Designing an antibody against an Imm27 family immunity protein

Target, an Imm27 family immunity protein from Sphingobacteriaceae: MNFSKNEKELIGHWEFRDGKMNDDENAKRVEWLIKNHLKKVGSDESGWDILYIDPEDNRLWELIYFHGEMHGGGPPSLVNISEEEADKKYPNHLPY

Starting antibody Fv, numbered sequentially along each chain (H: marks heavy, L: marks light, and unprefixed residues are the target's): VH: EVQLVESGGGLVQPGGSLRLSCAASGFTISDYDMHWVRQAPGKGLEWVASIRASDGTTYYADSVKGRFTISADTSKNTAYLQMNSLRAEDTAVYYCARLIDYTGNYDEDAYWGQGTLVTVSS VL: DIQMTQSPSSLSASVGDRVTITCRASQSIFDFLAWYQQKPGKAPKLLIYSASSLKSGVPSRFSGSRSGTDFTLTISSLQPEDFATYYCQQSLSFKYTFGQGTKVEIK

Predicted complex (target, then binder):
């Protein structure tokens, strides 16, 4: 359920089942992590990408919709981001 | 209106056990983390334990790990703190709390019970 | 574990004084810090969440700020009802920790 230290990304997909699109296991895990484990730091200028921190190891993660052109924004993904890159993309949210 | 009511405090000898209860109303505990925080007489606040009632995930302060067990009964909307191998330094008022949470269950409020006194004395 | 070092441990001030209380976190905690007020015999009351966000119903004389890992609670003009003990609390870790507290006494 929580990230292992070697994980760098969790890419969600939709799968077609019962006449409609459903979250795959990864997308469900993304939704669980952002609801129950990751703590929200802030959003980027566009408001689409959201920065989270994992309180267990202080790694930073972005919630990203790689297929945002799809209906409903597509499936969610979490991608690890360095503190340096996060400072550039999410100004005013890092501790300085 | 959110309310938390602690019960089960009292006088107990060193090495003894007590079980505290925290009855919640005005919200469903399975949607939140529940916490116990204690305050020794004349001292500051010390966080003790937490539980995510939805999946049973728990965390403990080092001072109580192995002796205390936090649990929840979602059908009764109640959290518990089982305290074993009690020591004089466990003497405190014990608060049940729902604290500010920055996960998807975000809440801008913190709610505390009235506290229940536990005295560990020979 | 994340340690919160709060200072001063106590202070005395007069009505109308500006009062400043500080907490230092042992590591970055972003803005995951709350300030509480506690009066004798009562449970703590939330004043500020997210380091600087004033809880609804709390007087505007209370404010919070962050500089790096240093957090400040300010009371711009101390009132008689502000006689209390104040605590900071980090909530980045799932093992929450409190500062040691600051007792504010009215001269």
């Amino acid at each position: 359920m929580n990230f292992s230290k070697n994980e760098k990304e969790l890419i969600g997909h939709w799968e077609f089942r019962d006449g409609k699109m459903n979250d795959d296991e990864n997308a469900k895990r993304v939704e669980w992590l952002i609801k129950n484990h990751l703590k929200k730091v802030g959003s980027d200028e566009s408001g689409w990408d959201i920065l989270y921190i994992d309180p267990e190891d202080n790694r930073l993660w972005e919630l990203i919709y790689f297929h945002g052109e799809m209906h409903g924004g597509g499936p969610p993904s979490l991608v690890n981001i360095s503190e340096e890159e996060a400072d550039k993309k999410y100004p005013n949210h890092l501790p300085y | 209106e959110v309310q938390l009511v602690e019960s089960g405090g009292g006088l107990v000898q060193p090495g003894g056990s007590l079980r505290l209860s925290c009855a919640a109303s005005g919200f469903t505990i399975s949607d939140y983390d529940m916490h116990w925080v204690r305050q020794a007489p004349g001292k500051g606040l010390e966080w003790v334990a937490s539980i995510r009632a939805s999946d049973g995930t728990t965390y403990y302060a080092d001072s109580v790990k192995g002796r205390f067990t936090i649990s929840a009964d979602t059908s009764k909307n109640t959290a518990y703190l089982q305290m074993n191998s009690l020591r004089a330094e466990d003497t405190a008022v014990y608060y049940c709390a729902r604290l500010i949470d920055y996960t998807g269950n975000y809440d801008e409020d913190a709610y505390w019970g009235q506290g229940t006194l536990v005295t560990v004395s020979s | 574990d994340i340690q919160m070092t709060q200072s001063p441990s106590s202070l005395s001030a007069s009505v109308g004084d500006r009062v400043t209380i500080t907490c230092r976190a042992s590591q970055s905690i972003f803005d995951f810090l709350a300030w509480y007020q506690q009066k004798p015999g009562k449970a703590p009351k939330l004043l500020i969440y997210s380091a600087s966000s004033l809880k609804s119903g709390v007087p505007s004389r209370f404010s919070g700020s962050r500089s790096g890992t240093d957090f400040t609670l300010t009371i711009s003009s101390l009132q008689p009802e502000d006689f209390a003990t104040y605590y900071c609390q980090q909530s980045l870790s799932f093992k929450y920790t409190f500062g040691q507290g600051t007792k504010v006494e009215i001269k």

Every structure and outcome here comes from computer prediction, and none has been measured in the lab.

1. What do H:Y102→V and H:T103→L do in CDR-H3? Result: They are predicted to weaken binding. H:Y102's backbone hydrogen bond with K40 disappears. H:T103 bonded to the K35 backbone and lay against N36, H37 and K39, whereas leucine finds no steady contact. A small polar side chain may suit that spot better.

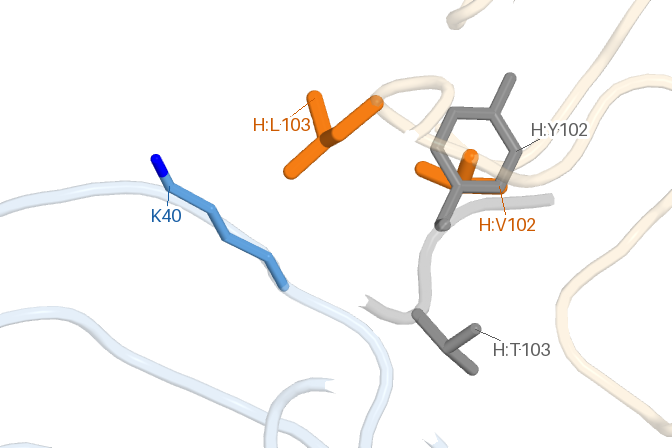
H:T103→L and H:Y102→V near K40, with the old binder overlaid on the new pose, old side chains gray, new ones orange and target residues blue. Each close-up shows one of several predicted models, with close polar atoms joined by dashes; the text goes by what most predictions agree on, which may be fewer bonds.

2. How about H:D33→N in CDR-H1 with L:F30→Y in CDR-L1? Result: Predicted binding strengthens. Neither residue at H:33 holds a target contact. L:Y30 keeps the phenylalanine's hydrophobic contacts with V41, I53, L94 and P95 but loses L60, while H:D101 gains a backbone hydrogen bond to K39. Which mutation helps is unclear, and both enter the parent sequence.

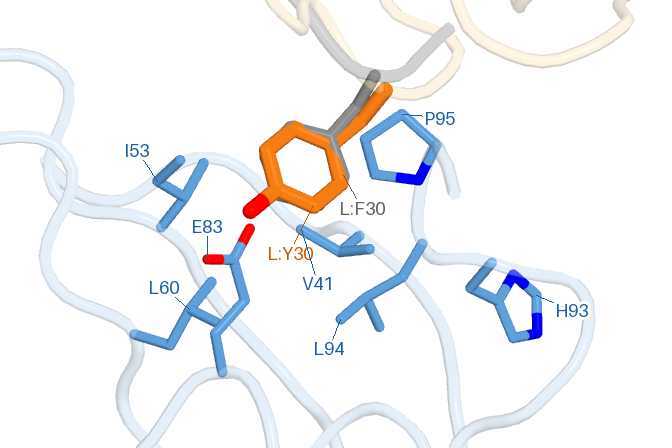
L:F30→Y among V41, I53, L60, L94 and P95.

3. What follows from H:R52→V in CDR-H2 and L:Y30→I? Result: The model predicts weaker binding. Valine cannot make the arginine's hydrogen bond to H37. Isoleucine still meets V41 and I53 but misses L94 and P95, suggesting that this patch needs a ring's reach. CDR-H3 also loses backbone-directed bonds to I34, K35 and K40.

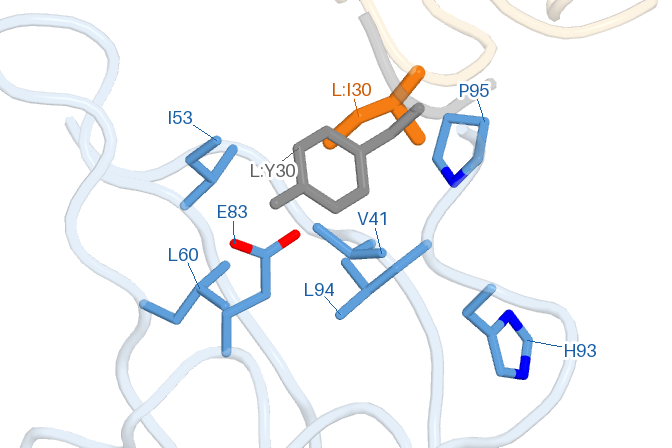
L:Y30→I beside V41, I53, L94 and P95.

4. And L:S28→A in CDR-L1 with L:F94→Y in CDR-L3? Result: This pair is predicted to strengthen binding. L:A28 retains P95 and adds Y96, through both packing and a backbone hydrogen bond. L:Y94 stays against K39 and P55, and its hydroxyl allows a bond to the H37 backbone. Although H:Y102 loses its bond with K40, both mutations carry forward.

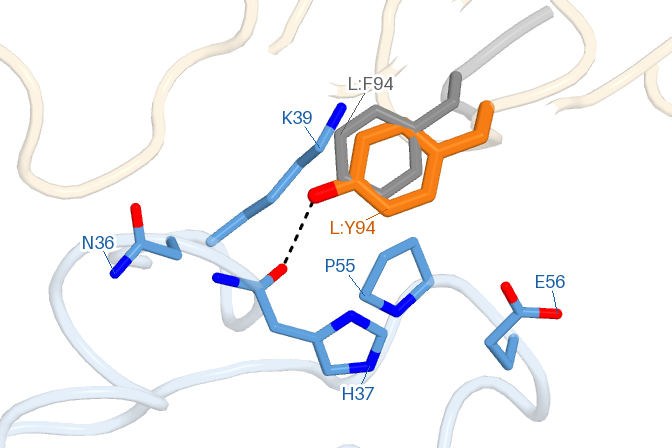
L:F94→Y near H37, K39 and P55.

5. How do H:G104→R in CDR-H3 and L:A28→L fare? Result: Binding is expected to weaken. The arginine forms a salt bridge with E31 and keeps the glycine's backbone bond with I34, but drops the one with K35. Leucine loses the alanine's hold on P95 and Y96, perhaps because it is too bulky, and L:Y30 slips off P95 too.

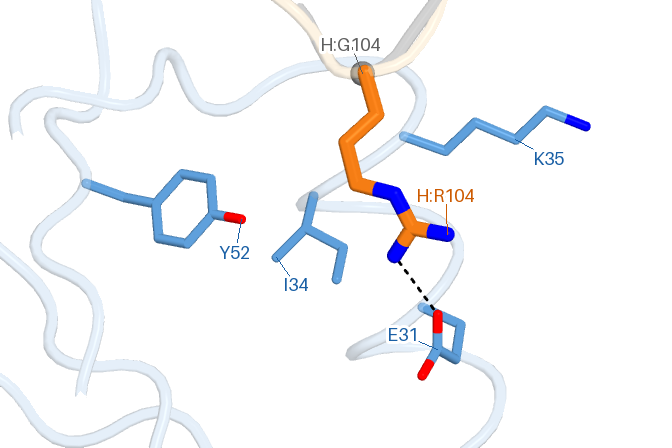
H:G104→R with E31, I34 and K35.

6. What happens with H:D55→S in CDR-H2 and L:Y94→D? Result: Predicted binding is about the same, so the parent sequence stays. Serine only grazes W32, where the aspartate rested. L:D94 exchanges the tyrosine's packing and H37 bond for a salt bridge with K39, which may offset those losses.

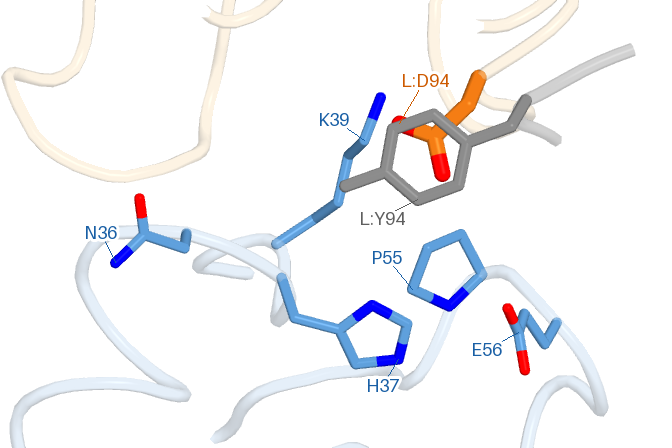
L:Y94→D near H37, K39 and P55.

7. What about H:D101→S in CDR-H3 with L:F32→W in CDR-L1? Result: The design is predicted to bind more weakly. Serine preserves the backbone bond to K39 but removes a negative charge near that lysine. L:F32 lay across K39, K40, V41 and I53. Tryptophan keeps K39 and bonds to the K40 backbone, but gives up both hydrophobic partners.

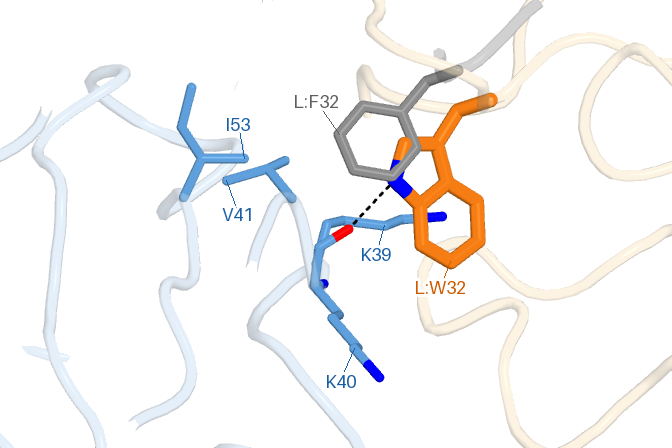
L:F32→W beside K39, K40, V41 and I53.

8. Where do H:Y102→N and L:S93→Y, in the two CDR3 loops, lead? Result: Predicted binding hardly changes, and neither is kept. Both residues at H:102 merely brush the target. L:Y93 reaches further than serine, lying against P55 and N58 and hydrogen bonding to N58. Losses at H:S54, H:D55 and H:T103 may cancel that gain.

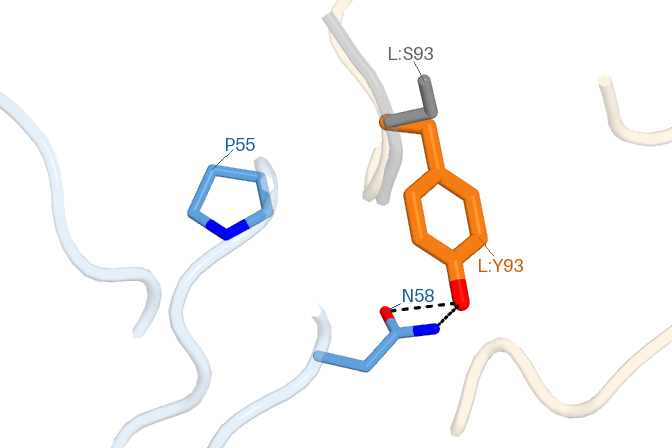
L:S93→Y with P55 and N58.

9. What comes of H:D101→E together with L:S50→F in CDR-L2? Result: Stronger binding is predicted. Glutamate keeps the backbone bond to K39 and adds a salt bridge, plausibly thanks to its extra carbon. L:F50 just skims K40 and V41, where serine had no steady contact, and H:Y102 regains its K40 bond. The salt bridge is a tempting explanation but is not tested alone, and both mutations join the parent sequence.

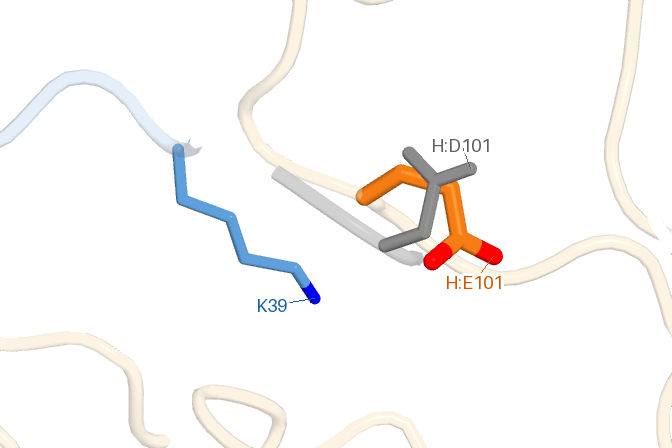
H:D101→E next to K39.

10. How does the antibody take H:Y102→F plus L:L92→R in CDR-L3? Result: Predicted binding weakens sharply, and the antibody docks differently. H:F102 leaves K40 for W14 and G74. L:L92 sat against I53, while the arginine pairs with D49, touches I64 and lies near the like charge of K89. A positive charge may fit poorly beside I53 and K39, though either mutation could drive the move.

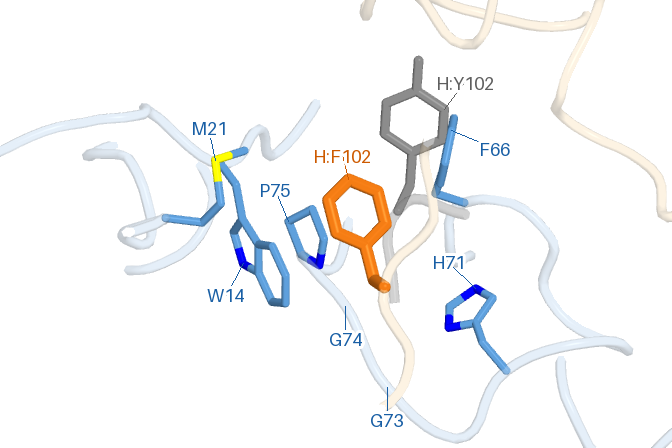
H:Y102→F near W14 and G74, with the old binder overlaid on the new pose.

11. What if L:F32→W comes with L:Y94→G? Result: The pair is predicted to weaken binding greatly. Tryptophan again loses V41 and I53, and glycine has no side chain to replace the tyrosine's contacts with H37, K39 and P55. The H:E101 salt bridge and the H:Y102 bond with K40 also vanish.

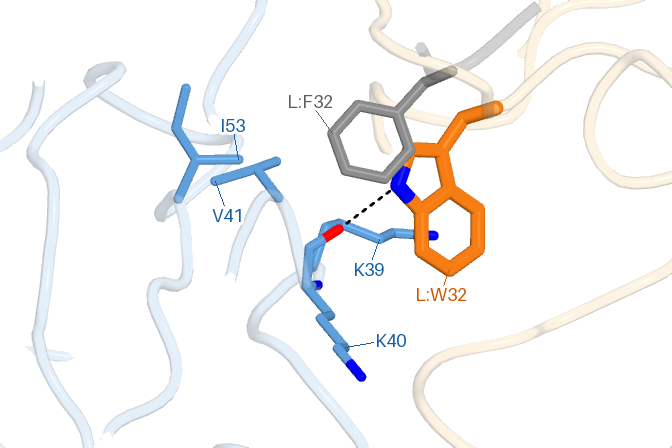
L:F32→W with K39, K40, V41 and I53.

12. And if L:F32→W is paired with L:Q27→M, also in CDR-L1? Result: Much weaker binding is predicted. Glutamine and methionine both make only glancing contact at L:27. Tryptophan repeats its pattern, and CDR-H3 again loses the K39 salt bridge and K40 bond. The larger ring is the likelier culprit, perhaps because it displaces its neighbors.

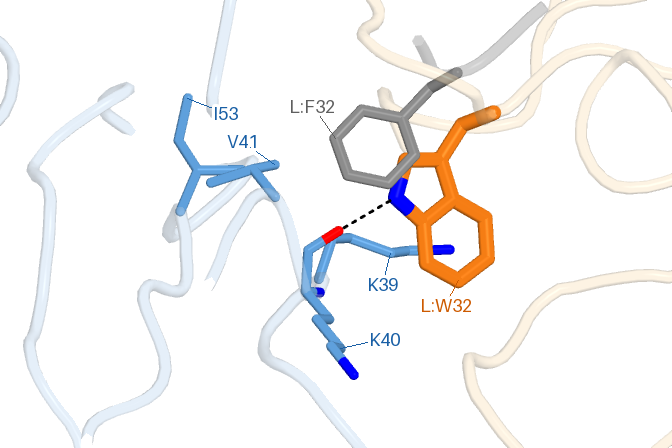
L:F32→W against K39, K40, V41 and I53.

13. What is the effect of L:F32→H and L:Y94→K? Result: They weaken predicted binding. Histidine, like tryptophan, bonds to the K40 backbone but lets go of V41 and I53. L:K94 keeps P55, loses the H37 bond and puts a positive charge near K39. Repulsion would fit with the acidic L:D94 being tolerated earlier.

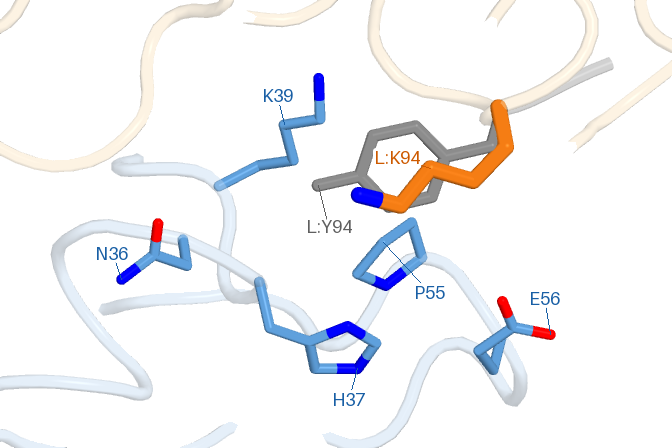
L:Y94→K near H37, K39 and P55.

14. How do H:E101→L and L:L92→F play out? Result: The prediction is for weaker binding. Leucine at H:101 loses both the salt bridge and the backbone bond to K39. L:F92 keeps I53 and adds P55, but L:F32 comes away from K40 and I53, possibly crowded by the new ring.

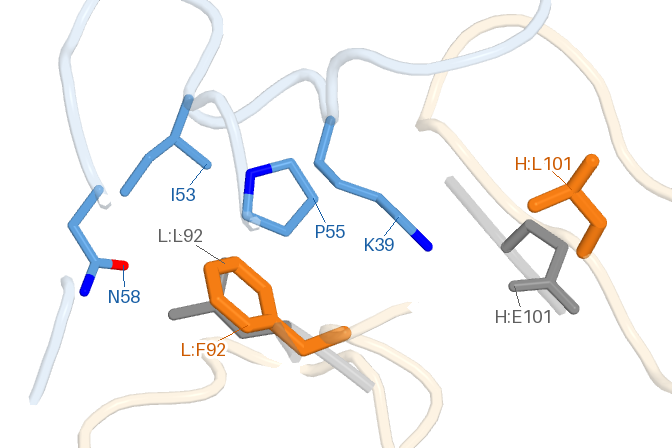
L:L92→F and H:E101→L around K39, I53 and P55.

15. What do H:R52→H and L:F32→I bring? Result: Binding is predicted to weaken. H:R52 hydrogen bonded to N2, H37 and the N36 backbone and lay against W32, while the shorter histidine holds none of these. Isoleucine retains only K39 of the phenylalanine's partners, so hydrophobicity without the flat ring seems insufficient.

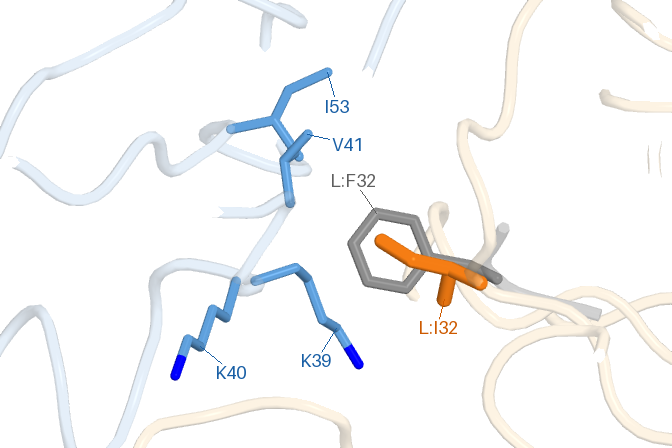
L:F32→I beside K39, K40, V41 and I53.

The best design is design 9, predicted to bind far more strongly than the start, with a confidently modelled interface. It carries H:D33→N, H:D101→E, L:S28→A, L:F30→Y, L:S50→F and L:F94→Y.

Its sequence: VH: EVQLVESGGGLVQPGGSLRLSCAASGFTISDYNMHWVRQAPGKGLEWVASIRASDGTTYYADSVKGRFTISADTSKNTAYLQMNSLRAEDTAVYYCARLIEYTGNYDEDAYWGQGTLVTVSS VL: DIQMTQSPSSLSASVGDRVTITCRASQAIYDFLAWYQQKPGKAPKLLIYFASSLKSGVPSRFSGSRSGTDFTLTISSLQPEDFATYYCQQSLSYKYTFGQGTKVEIK

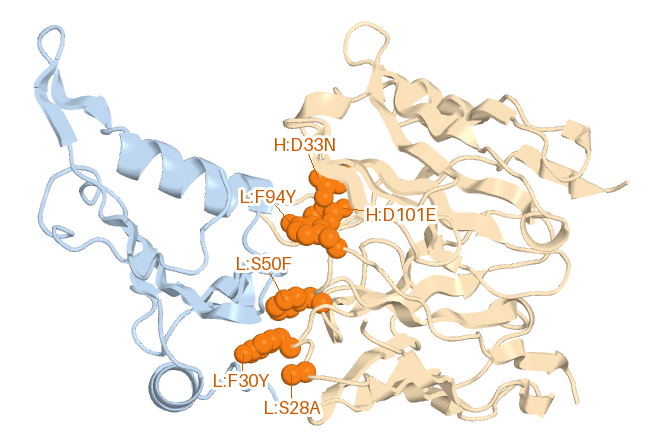
The final complex, with the target pale blue, the binder pale orange and side chains that differ from the start as orange spheres.

What does this target want? Because mutations came in pairs, each preference is an inference. The predictions favor surrounding K39, with glutamate at H:101 for a salt bridge, tyrosine at L:94 for packing and a backbone hydrogen bond from L:S91. On the hydrophobic patch around V41 and I53, they favor tyrosine at L:30, phenylalanine at L:32 and leucine at L:92. A small alanine at L:28 suits P95 and Y96, with framework residues L:R66 and L:T69 also holding the target's tail. Along I34 to H37, they favor the long arginine at H:52 and compact H:T103 and H:G104, while H:Y59 bonds to E56.

The predictions argue against replacing L:F32, even with another ring, and against shortening H:R52, enlarging L:A28 or removing the charge at H:101. They also disfavor glycine at L:94 and positive charge at L:92 or L:94. A new salt bridge or hydrogen bond seems a poor trade when it costs packing on the hydrophobic patch.